Q: The target here is the FAD assembly factor SdhE from Pseudomonadota, a small protein that helps attach the FAD cofactor to succinate dehydrogenase. The sequence shown may be only one domain of it.
Target sequence: MTEQLNRLRWRCRRGMLELDAWLEGFLDTAFGHLDPVEQAAFGRLVEQEDMDLYAWLTGQASPPAEFQAVIEKIRKVTSR
The binder is an antibody Fv, with a VH and a VL chain.
Starting design: VH: QVQLQQSGADLVRPGASVKLSCTASGFTITIVYIHWVKQRPEQGLEWIGRIFPADGDTKYAPKFQDKATLTADTSSNTAYLQLSSLTSEDTAVYYCGRIRYHSSWGQGTTLTVSS VL: DIVMTQSQKLMSTSVGDRVSITCKASQIVNNWLAWYQQKPGQSPKPLIYLASNRQTGVPDRFTGSGSGTDFTLTINNVQSDDLADYFCLQAYQLPYTFGAGTKLELK

In silico complex, binder last:
Amino acid sequence: MTEQLNRLRWRCRRGMLELDAWLEGFLDTAFGHLDPVEQAAFGRLVEQEDMDLYAWLTGQASPPAEFQAVIEKIRKVTSR
Amino acid sequence: QVQLQQSGADLVRPGASVKLSCTASGFTITIVYIHWVKQRPEQGLEWIGRIFPADGDTKYAPKFQDKATLTADTSSNTAYLQLSSLTSEDTAVYYCGRIRYHSSWGQGTTLTVSS
Amino acid sequence: DIVMTQSQKLMSTSVGDRVSITCKASQIVNNWLAWYQQKPGQSPKPLIYLASNRQTGVPDRFTGSGSGTDFTLTINNVQSDDLADYFCLQAYQLPYTFGAGTKLELK
Repeated sequence: MTEQLNRLRWRCRRGMLELDAWLEGFLDTAFGHLDPVEQAAFGRLVEQEDMDLYAWLTGQASPPAEFQAVIEKIRKVTSR
Repeated sequence: QVQLQQSGADLVRPGASVKLSCTASGFTITIVYIHWVKQRPEQGLEWIGRIFPADGDTKYAPKFQDKATLTADTSSNTAYLQLSSLTSEDTAVYYCGRIRYHSSWGQGTTLTVSS
Repeated sequence: DIVMTQSQKLMSTSVGDRVSITCKASQIVNNWLAWYQQKPGQSPKPLIYLASNRQTGVPDRFTGSGSGTDFTLTINNVQSDDLADYFCLQAYQLPYTFGAGTKLELK
């Protein structure tokens, strides 16, 4: 169980301060409370490119439909 | 000290509505789903629905879709369950809680619907 | 809806025994299975999440096992304080559903 969380945490660490704060902050707080579909969507989200993630999390671009709910939760949980 | 404090027992008439409250301390409701569960004697536990208070995302079990409304007030760290068009079938104990990781439940609210 | 079946409604045991309470899902729920304990007049107490992880403060004599559809809560060295109702919950697919419960009592 913690092996899956460890892999996700490693993938959340992009070396970009804003992304790391958003992704790790969400993983440490809300992620464990999500359902299986939402957790899988987050798993696919962290595989996306940094500039796409940044644009979606800042609201500069709309995320693909599969990520819209998870992005909204990350933004609302980890407000910067 | 994590706690979910629920509103006190209530006695209401058929046809009325009631709003039950669930106030969290020791954690913020904005990082979790708050779930609601109904328990009747001899009939076990039934999941009513859930709300993610940070974005208002709600889901209901189909049998409660027209009975229950879930809301939350993040400024008071409180979730609400509203039950409408009350009948004797709504007489039960209602729990709020987190049901996964870091699971915790309130003490329950007894609702009695009686003429 | 996924039906959660606890085939034993009542189990009689003695202090010091090992007891296994089963729960079967009508569909695969992977490991999204939790166990709860409930005593009369109290709210359900969380014991196990994700089939096998103990909640904080739960004694290690409680163990959860299984995956997919077949799950077991095992209580080793039963204590009198363990006499209660035990419920499983699947949290894999909406609506989430509970088993009907298993009551554990002393012989």
Which part of the target does it face?

A: Mostly helical surface. One stretch of the target runs from T29 through A30, G32 and H33, then L34 and D35 in a loop, to P36, E38 and Q39. Beside it lies a second helical stretch with E72, K73, K76 and V77, and M1 sits at the edge. The site is therefore mixed: acids at D35, E38 and E72, bases at K73 and K76, and small greasy patches between them. Residues are numbered sequentially along each chain. Every structure and every outcome discussed here comes from a prediction model; no assay has measured any of them.

Q: Take the CDR-H2 mutation D55E in VH. What does D55 do, and what happens with the longer acid?

A: D55 packs against target K73 and forms a salt bridge with it. The variant ranks far lower than the template, which stays unchanged. E55 keeps the negative charge, but the model finds no dependable placement for it. The likely reason is size: the extra length of glutamate seems not to suit this spot, even with the right charge.

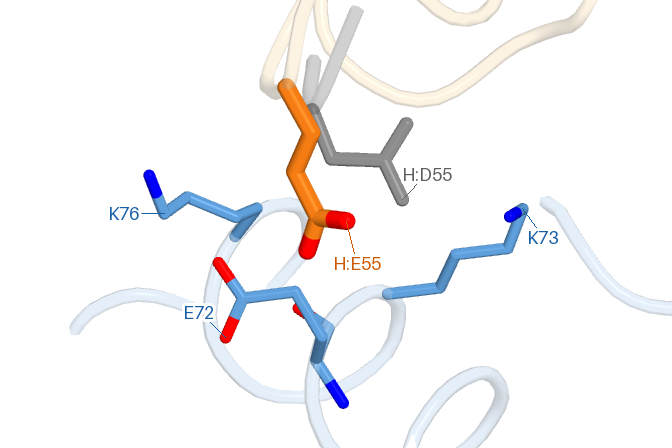
VH D55E laid onto the earlier design's pose, with the old side chain gray, the new one orange and target residues E72, K73 and K76 blue. Dashes in these pictures mark polar contacts in a single prediction; the text goes by what most predictions agree on, which may be fewer bonds.

Q: Next, R50T, also in CDR-H2 of VH. What is R50's role?

A: R50 forms a salt bridge with target D35. With threonine there, predicted binding is far weaker, and the template is kept. The interface is no longer placed with confidence, so no new contact can be read for T50. Threonine is short and uncharged, so it probably leaves D35 without its partner.

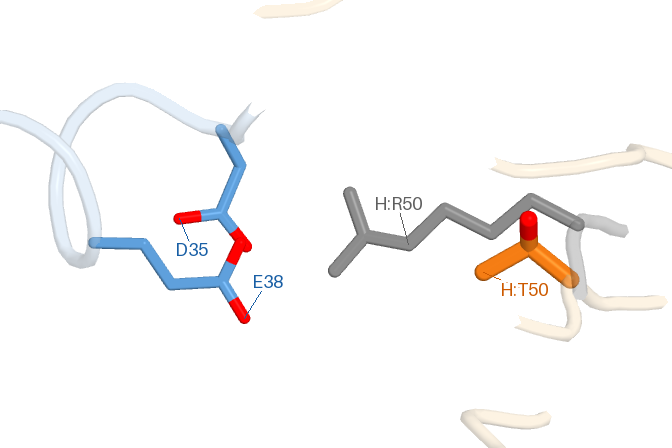
VH R50T beside target residues D35 and E38.

Q: What about a double variant, Y33R in CDR-H1 of VH with Y96L in CDR-L3 of VL?

A: Y33 packs on target L34 and E38 and hydrogen-bonds to E38, while Y96 makes only a marginal contact with D35. The pair ranks far lower, and neither mutation is carried forward. Neither new residue has a trustworthy position. Arginine could in principle attract E38, but it also brings positive charge near K73, which may hurt. Since the two changes come together, the loss can't be assigned to either.

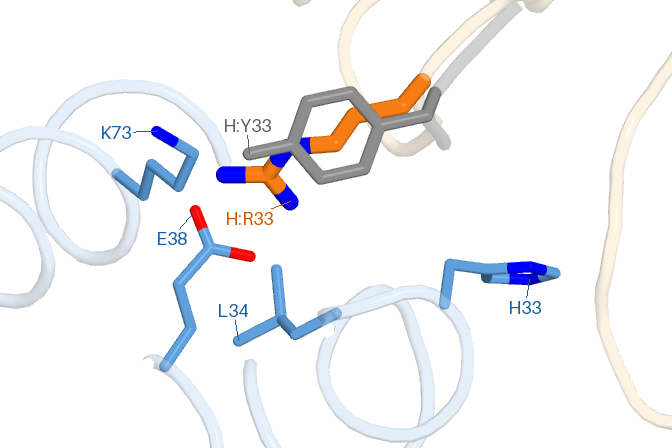
VH Y33R laid onto the earlier design's pose, near target residues H33, L34, E38 and K73.

Q: Then Y101N, in CDR-H3 of VH. What does the tyrosine contribute?

A: Y101 lays its ring against target G32. Replacing it leaves the ranking essentially level with the template, so the tyrosine stays. N101 only grazes G32 and H33, while F52 of VH picks up packing on A30. That added contact may offset the lost aromatic surface, which would make this position fairly tolerant.

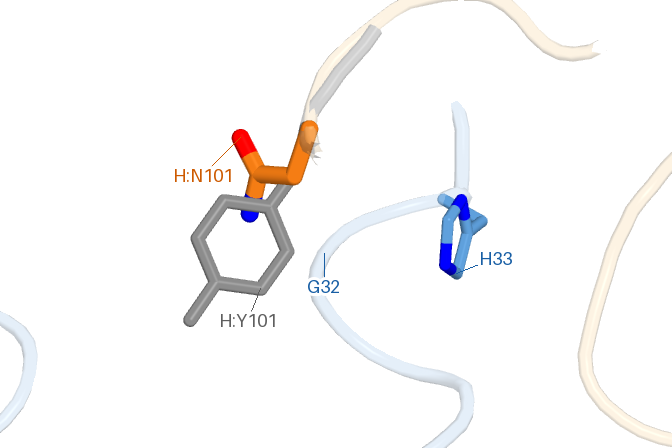
VH Y101N beside target residues G32 and H33.

Q: F52E puts an acid in CDR-H2 of VH. What does F52 touch?

A: F52 packs on target K73 and V77, covering the greasy part of the lysine as well as the valine. The glutamate variant ranks far lower, and the template holds. The model can't settle on a pose for E52. An acid might pair with K73, but it can't replace a broad nonpolar ring over V77, which is the probable cost.

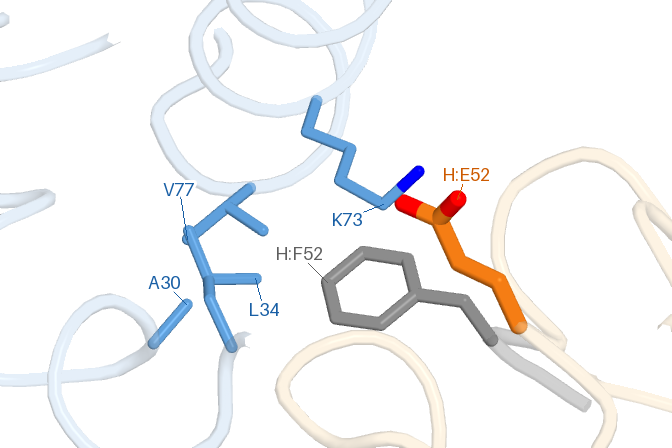
VH F52E laid onto the earlier design's pose, near target residues A30, L34, K73 and V77.

Q: Back to position 50 of VH, this time with R50K. How does lysine compare with the arginine that bridges to D35?

A: This variant ranks higher, with stronger predicted binding, and K50 becomes part of the template. K50 keeps the salt bridge with target D35. Elsewhere, R100 of VH loses its packing on H33 and L34, so the gain doesn't come from a larger contact set. A positive charge facing D35 appears to be the need here, and the slimmer lysine may meet it more comfortably than arginine.

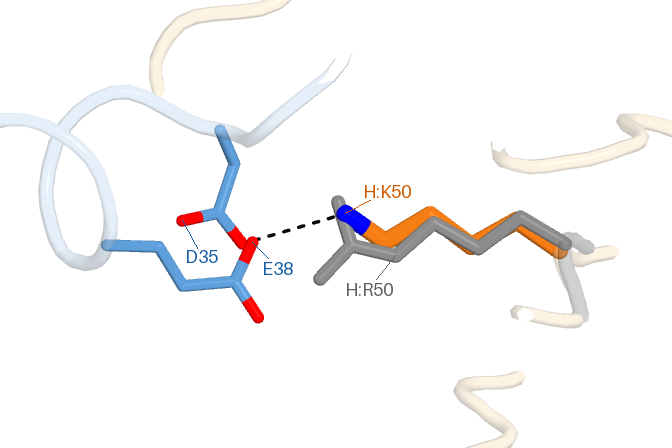
VH R50K beside target residues D35 and E38.

Q: With K50 in place, consider I31F in CDR-H1 of VH. What is the isoleucine doing?

A: I31 packs on target T29 and A30. Phenylalanine there ranks lower, and I31 is retained. F31 turns to a different patch, packing on K76, V77 and R80, and F52 of VH gives up its contact with V77. The bulkier ring probably competes with F52 for that surface, so new contacts come at the expense of existing ones.

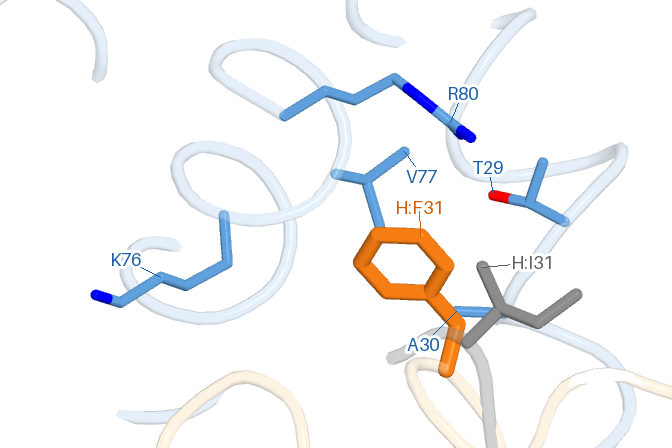
VH I31F near target residues T29, A30, K76, V77 and R80.

Q: D55L returns to the VH residue that bridges to K73. What does a leucine do there?

A: D55 still packs on target K73 and pairs with its charge. The leucine variant has far weaker predicted binding, and the aspartate remains. No reliable pose emerges for L55. Leucine is about as bulky as aspartate but has no charge to offer K73, the likeliest source of the loss.

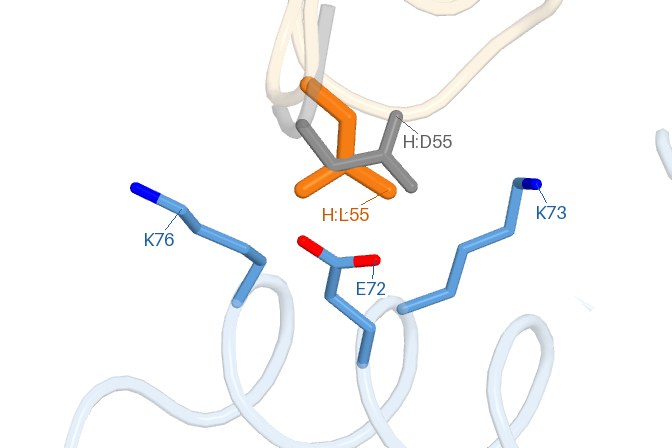
VH D55L near target residues E72, K73 and K76.

Q: Now a pair across the two chains: R100L in CDR-H3 of VH with Y96F in CDR-L3 of VL. What do the old residues do?

A: The R100 side chain hydrogen-bonds to the backbone of target L34, and Y96 lightly brushes D35. Together the mutations rank higher, so L100 and F96 both join K50 in the template. Yet the hydrogen bond is gone, L100 has no lasting contact with the target, and F96 touches D35 as lightly as Y96 did. The contacts don't explain the improvement, and the pair doesn't show which mutation brings it. At least the arginine's hydrogen bond seems dispensable in this combination.

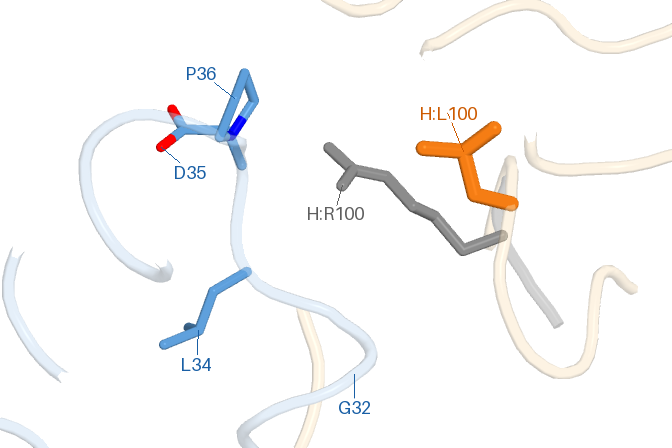
VH R100L near target residues G32, L34, D35 and P36.

Q: On that updated template, try V32S in CDR-H1 with D55Y in CDR-H2, both in VH. What is being replaced?

A: V32 packs on target H33, and D55 has its packing and salt bridge with K73. The double variant ranks lower and is set aside. S32 still packs on H33, and Y55 spreads over A69, E72 and K73. Y33 gains a hydrogen bond to K73, and R98 of VH packs on H33. Even so, the extra contacts don't compensate; losing the charge pair at K73 may be part of the cost, though the two mutations aren't separated.

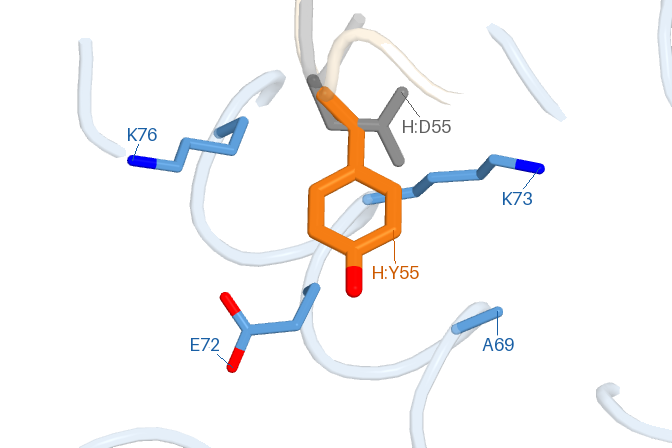
VH D55Y near target residues A69, E72, K73 and K76.

Q: Another cross-chain pair: F52I in CDR-H2 of VH and Y92W in CDR-L3 of VL. What are the starting contacts?

A: F52 now packs on target A30, K73 and V77, and Y92 packs on P36. The pair ranks far lower, leaving the template as it is. Neither I52 nor W92 is placed with any certainty. Isoleucine is nonpolar but lacks the flat ring of phenylalanine, which may leave this patch poorly covered; the tryptophan could equally be at fault.

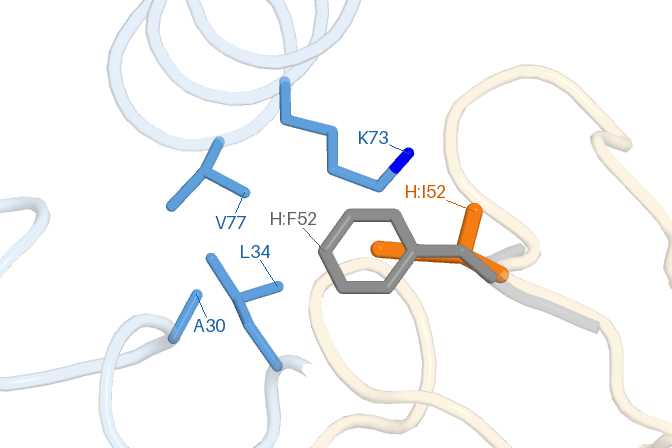
VH F52I laid onto the earlier design's pose, near target residues A30, L34, K73 and V77.

Q: D57Q, in CDR-H2 of VH, removes a charge. What is D57's situation?

A: It is two-sided. D57 forms a salt bridge with target K73 but also sits near E38, which carries the same negative charge. With glutamine, predicted binding is far weaker, and D57 stays. Q57 does hydrogen-bond to K73, and I31 of VH gains packing on V77. The neutral side chain eases the repulsion from E38, but a full negative charge for K73 seems to be worth more.

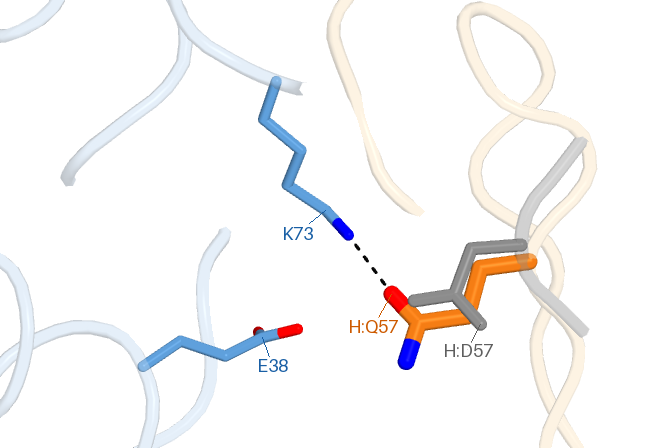
VH D57Q beside target residues E38 and K73.

Q: And D55P, with a rigid proline at the other VH aspartate?

A: As before, D55 packs on target K73 and forms a salt bridge with it. The proline variant ranks far lower, and the template is unchanged. P55 has no pose worth trusting. Proline can't carry the charge that K73 pairs with, which probably accounts for much of the loss.

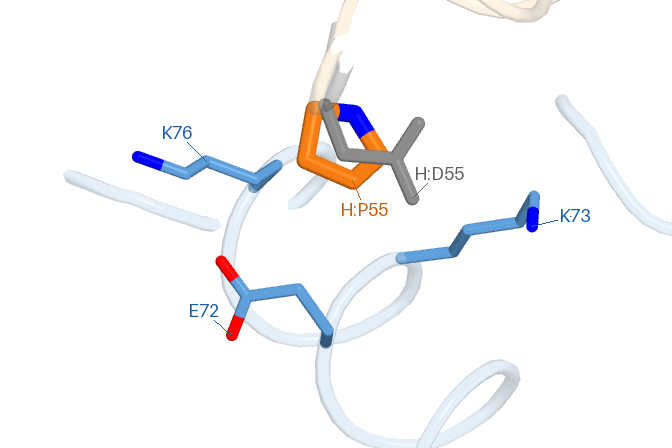
VH D55P near target residues E72, K73 and K76.

Q: Moving to a VL framework position, what about Y49H?

A: Y49 makes only a slight contact with target M1, at the edge of the site. The histidine variant ranks lower, so Y49 is kept. H49 holds no steady contact with the target, although I31 of VH gains packing on V77. The smaller, more polar ring may suit the neighborhood of M1 less well, but so slight a contact explains the result only in part.

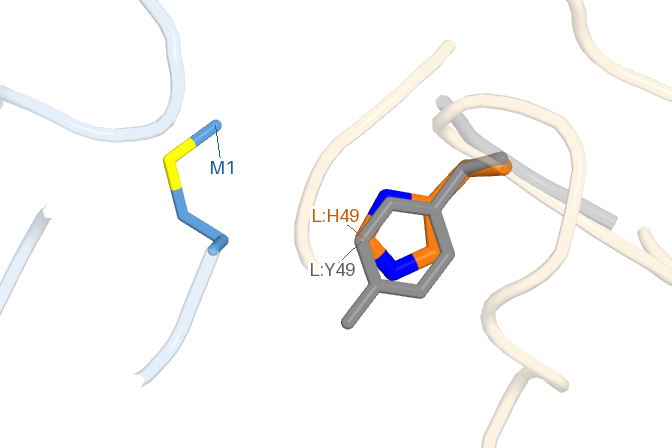
VL Y49H beside target residue M1.

Q: Last, V32N in CDR-H1 of VH. What does valine offer that asparagine might change?

A: V32 offers a small nonpolar surface that packs on target H33. The asparagine variant ranks far lower, and V32 stays. On paper N32 looks well placed: it still packs on H33 and adds a hydrogen bond to it, while I31 gains packing on V77. The listed contacts don't account for the drop. One possibility is that a polar amide is costly where valine sits comfortably.

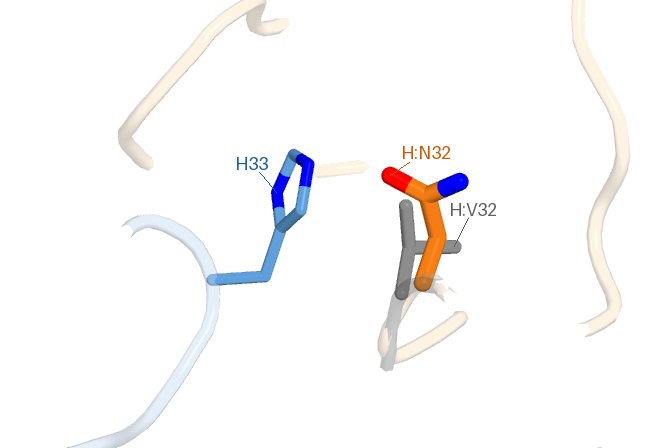
VH V32N beside target residue H33.

Q: Which design stands at the end?

A: The best is the template carrying R50K and R100L in VH and Y96F in VL. It ranks higher than the start, and its predicted interface is held with moderate confidence.
Final design: VH: QVQLQQSGADLVRPGASVKLSCTASGFTITIVYIHWVKQRPEQGLEWIGKIFPADGDTKYAPKFQDKATLTADTSSNTAYLQLSSLTSEDTAVYYCGRILYHSSWGQGTTLTVSS VL: DIVMTQSQKLMSTSVGDRVSITCKASQIVNNWLAWYQQKPGQSPKPLIYLASNRQTGVPDRFTGSGSGTDFTLTINNVQSDDLADYFCLQAYQLPFTFGAGTKLELK

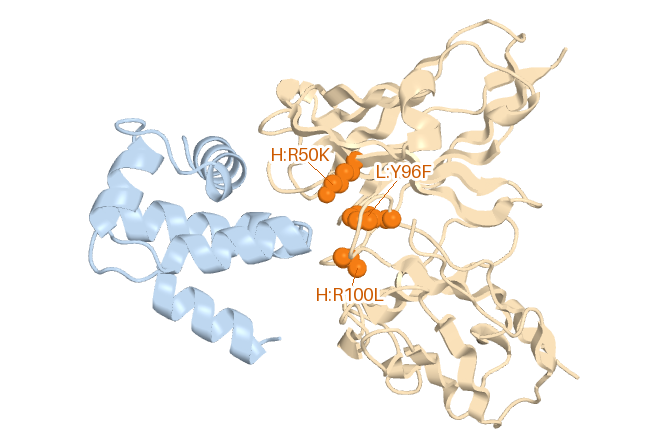
The whole final complex, with the target pale blue, the binder pale orange and the side chains that differ from the start shown as orange spheres.

Q: So what does this target want from a binder?

A: The predictions favor a VH-centered interface built on matched charges around a nonpolar core. Target D35 wants a positive partner at VH position 50, where lysine ranks above arginine and threonine fails. K73 wants aspartate at both 55 and 57: at 55, glutamate, leucine and proline all fare far worse, and at 57 a neutral glutamine isn't enough, despite E38 nearby.

Between those charges, F52 covers A30, K73 and V77. An acid there is strongly disfavored, and isoleucine fails too, though only in company with Y92W. Position 32 favors a small nonpolar residue against H33: asparagine does badly, and serine is tested only alongside D55Y. At 31, isoleucine is preferred to the larger phenylalanine. Y33 meets L34, E38 and K73, and swapping it for arginine looks risky, though that result is shared with Y96L.

CDR-H3 is more forgiving. Y101 can become asparagine with little change, and R100 can become leucine when Y96F comes with it. On VL, W32 packs on D35, P36 and Q39, Y92 on P36, and L50 on M1; W32 and L50 are untested, so their importance is open, while Y49 is better kept than changed to histidine.

The broader lesson is to avoid trading a well-fitted charge pair or a nonpolar contact for a longer list of contacts. Several variants here gain contacts and still rank lower.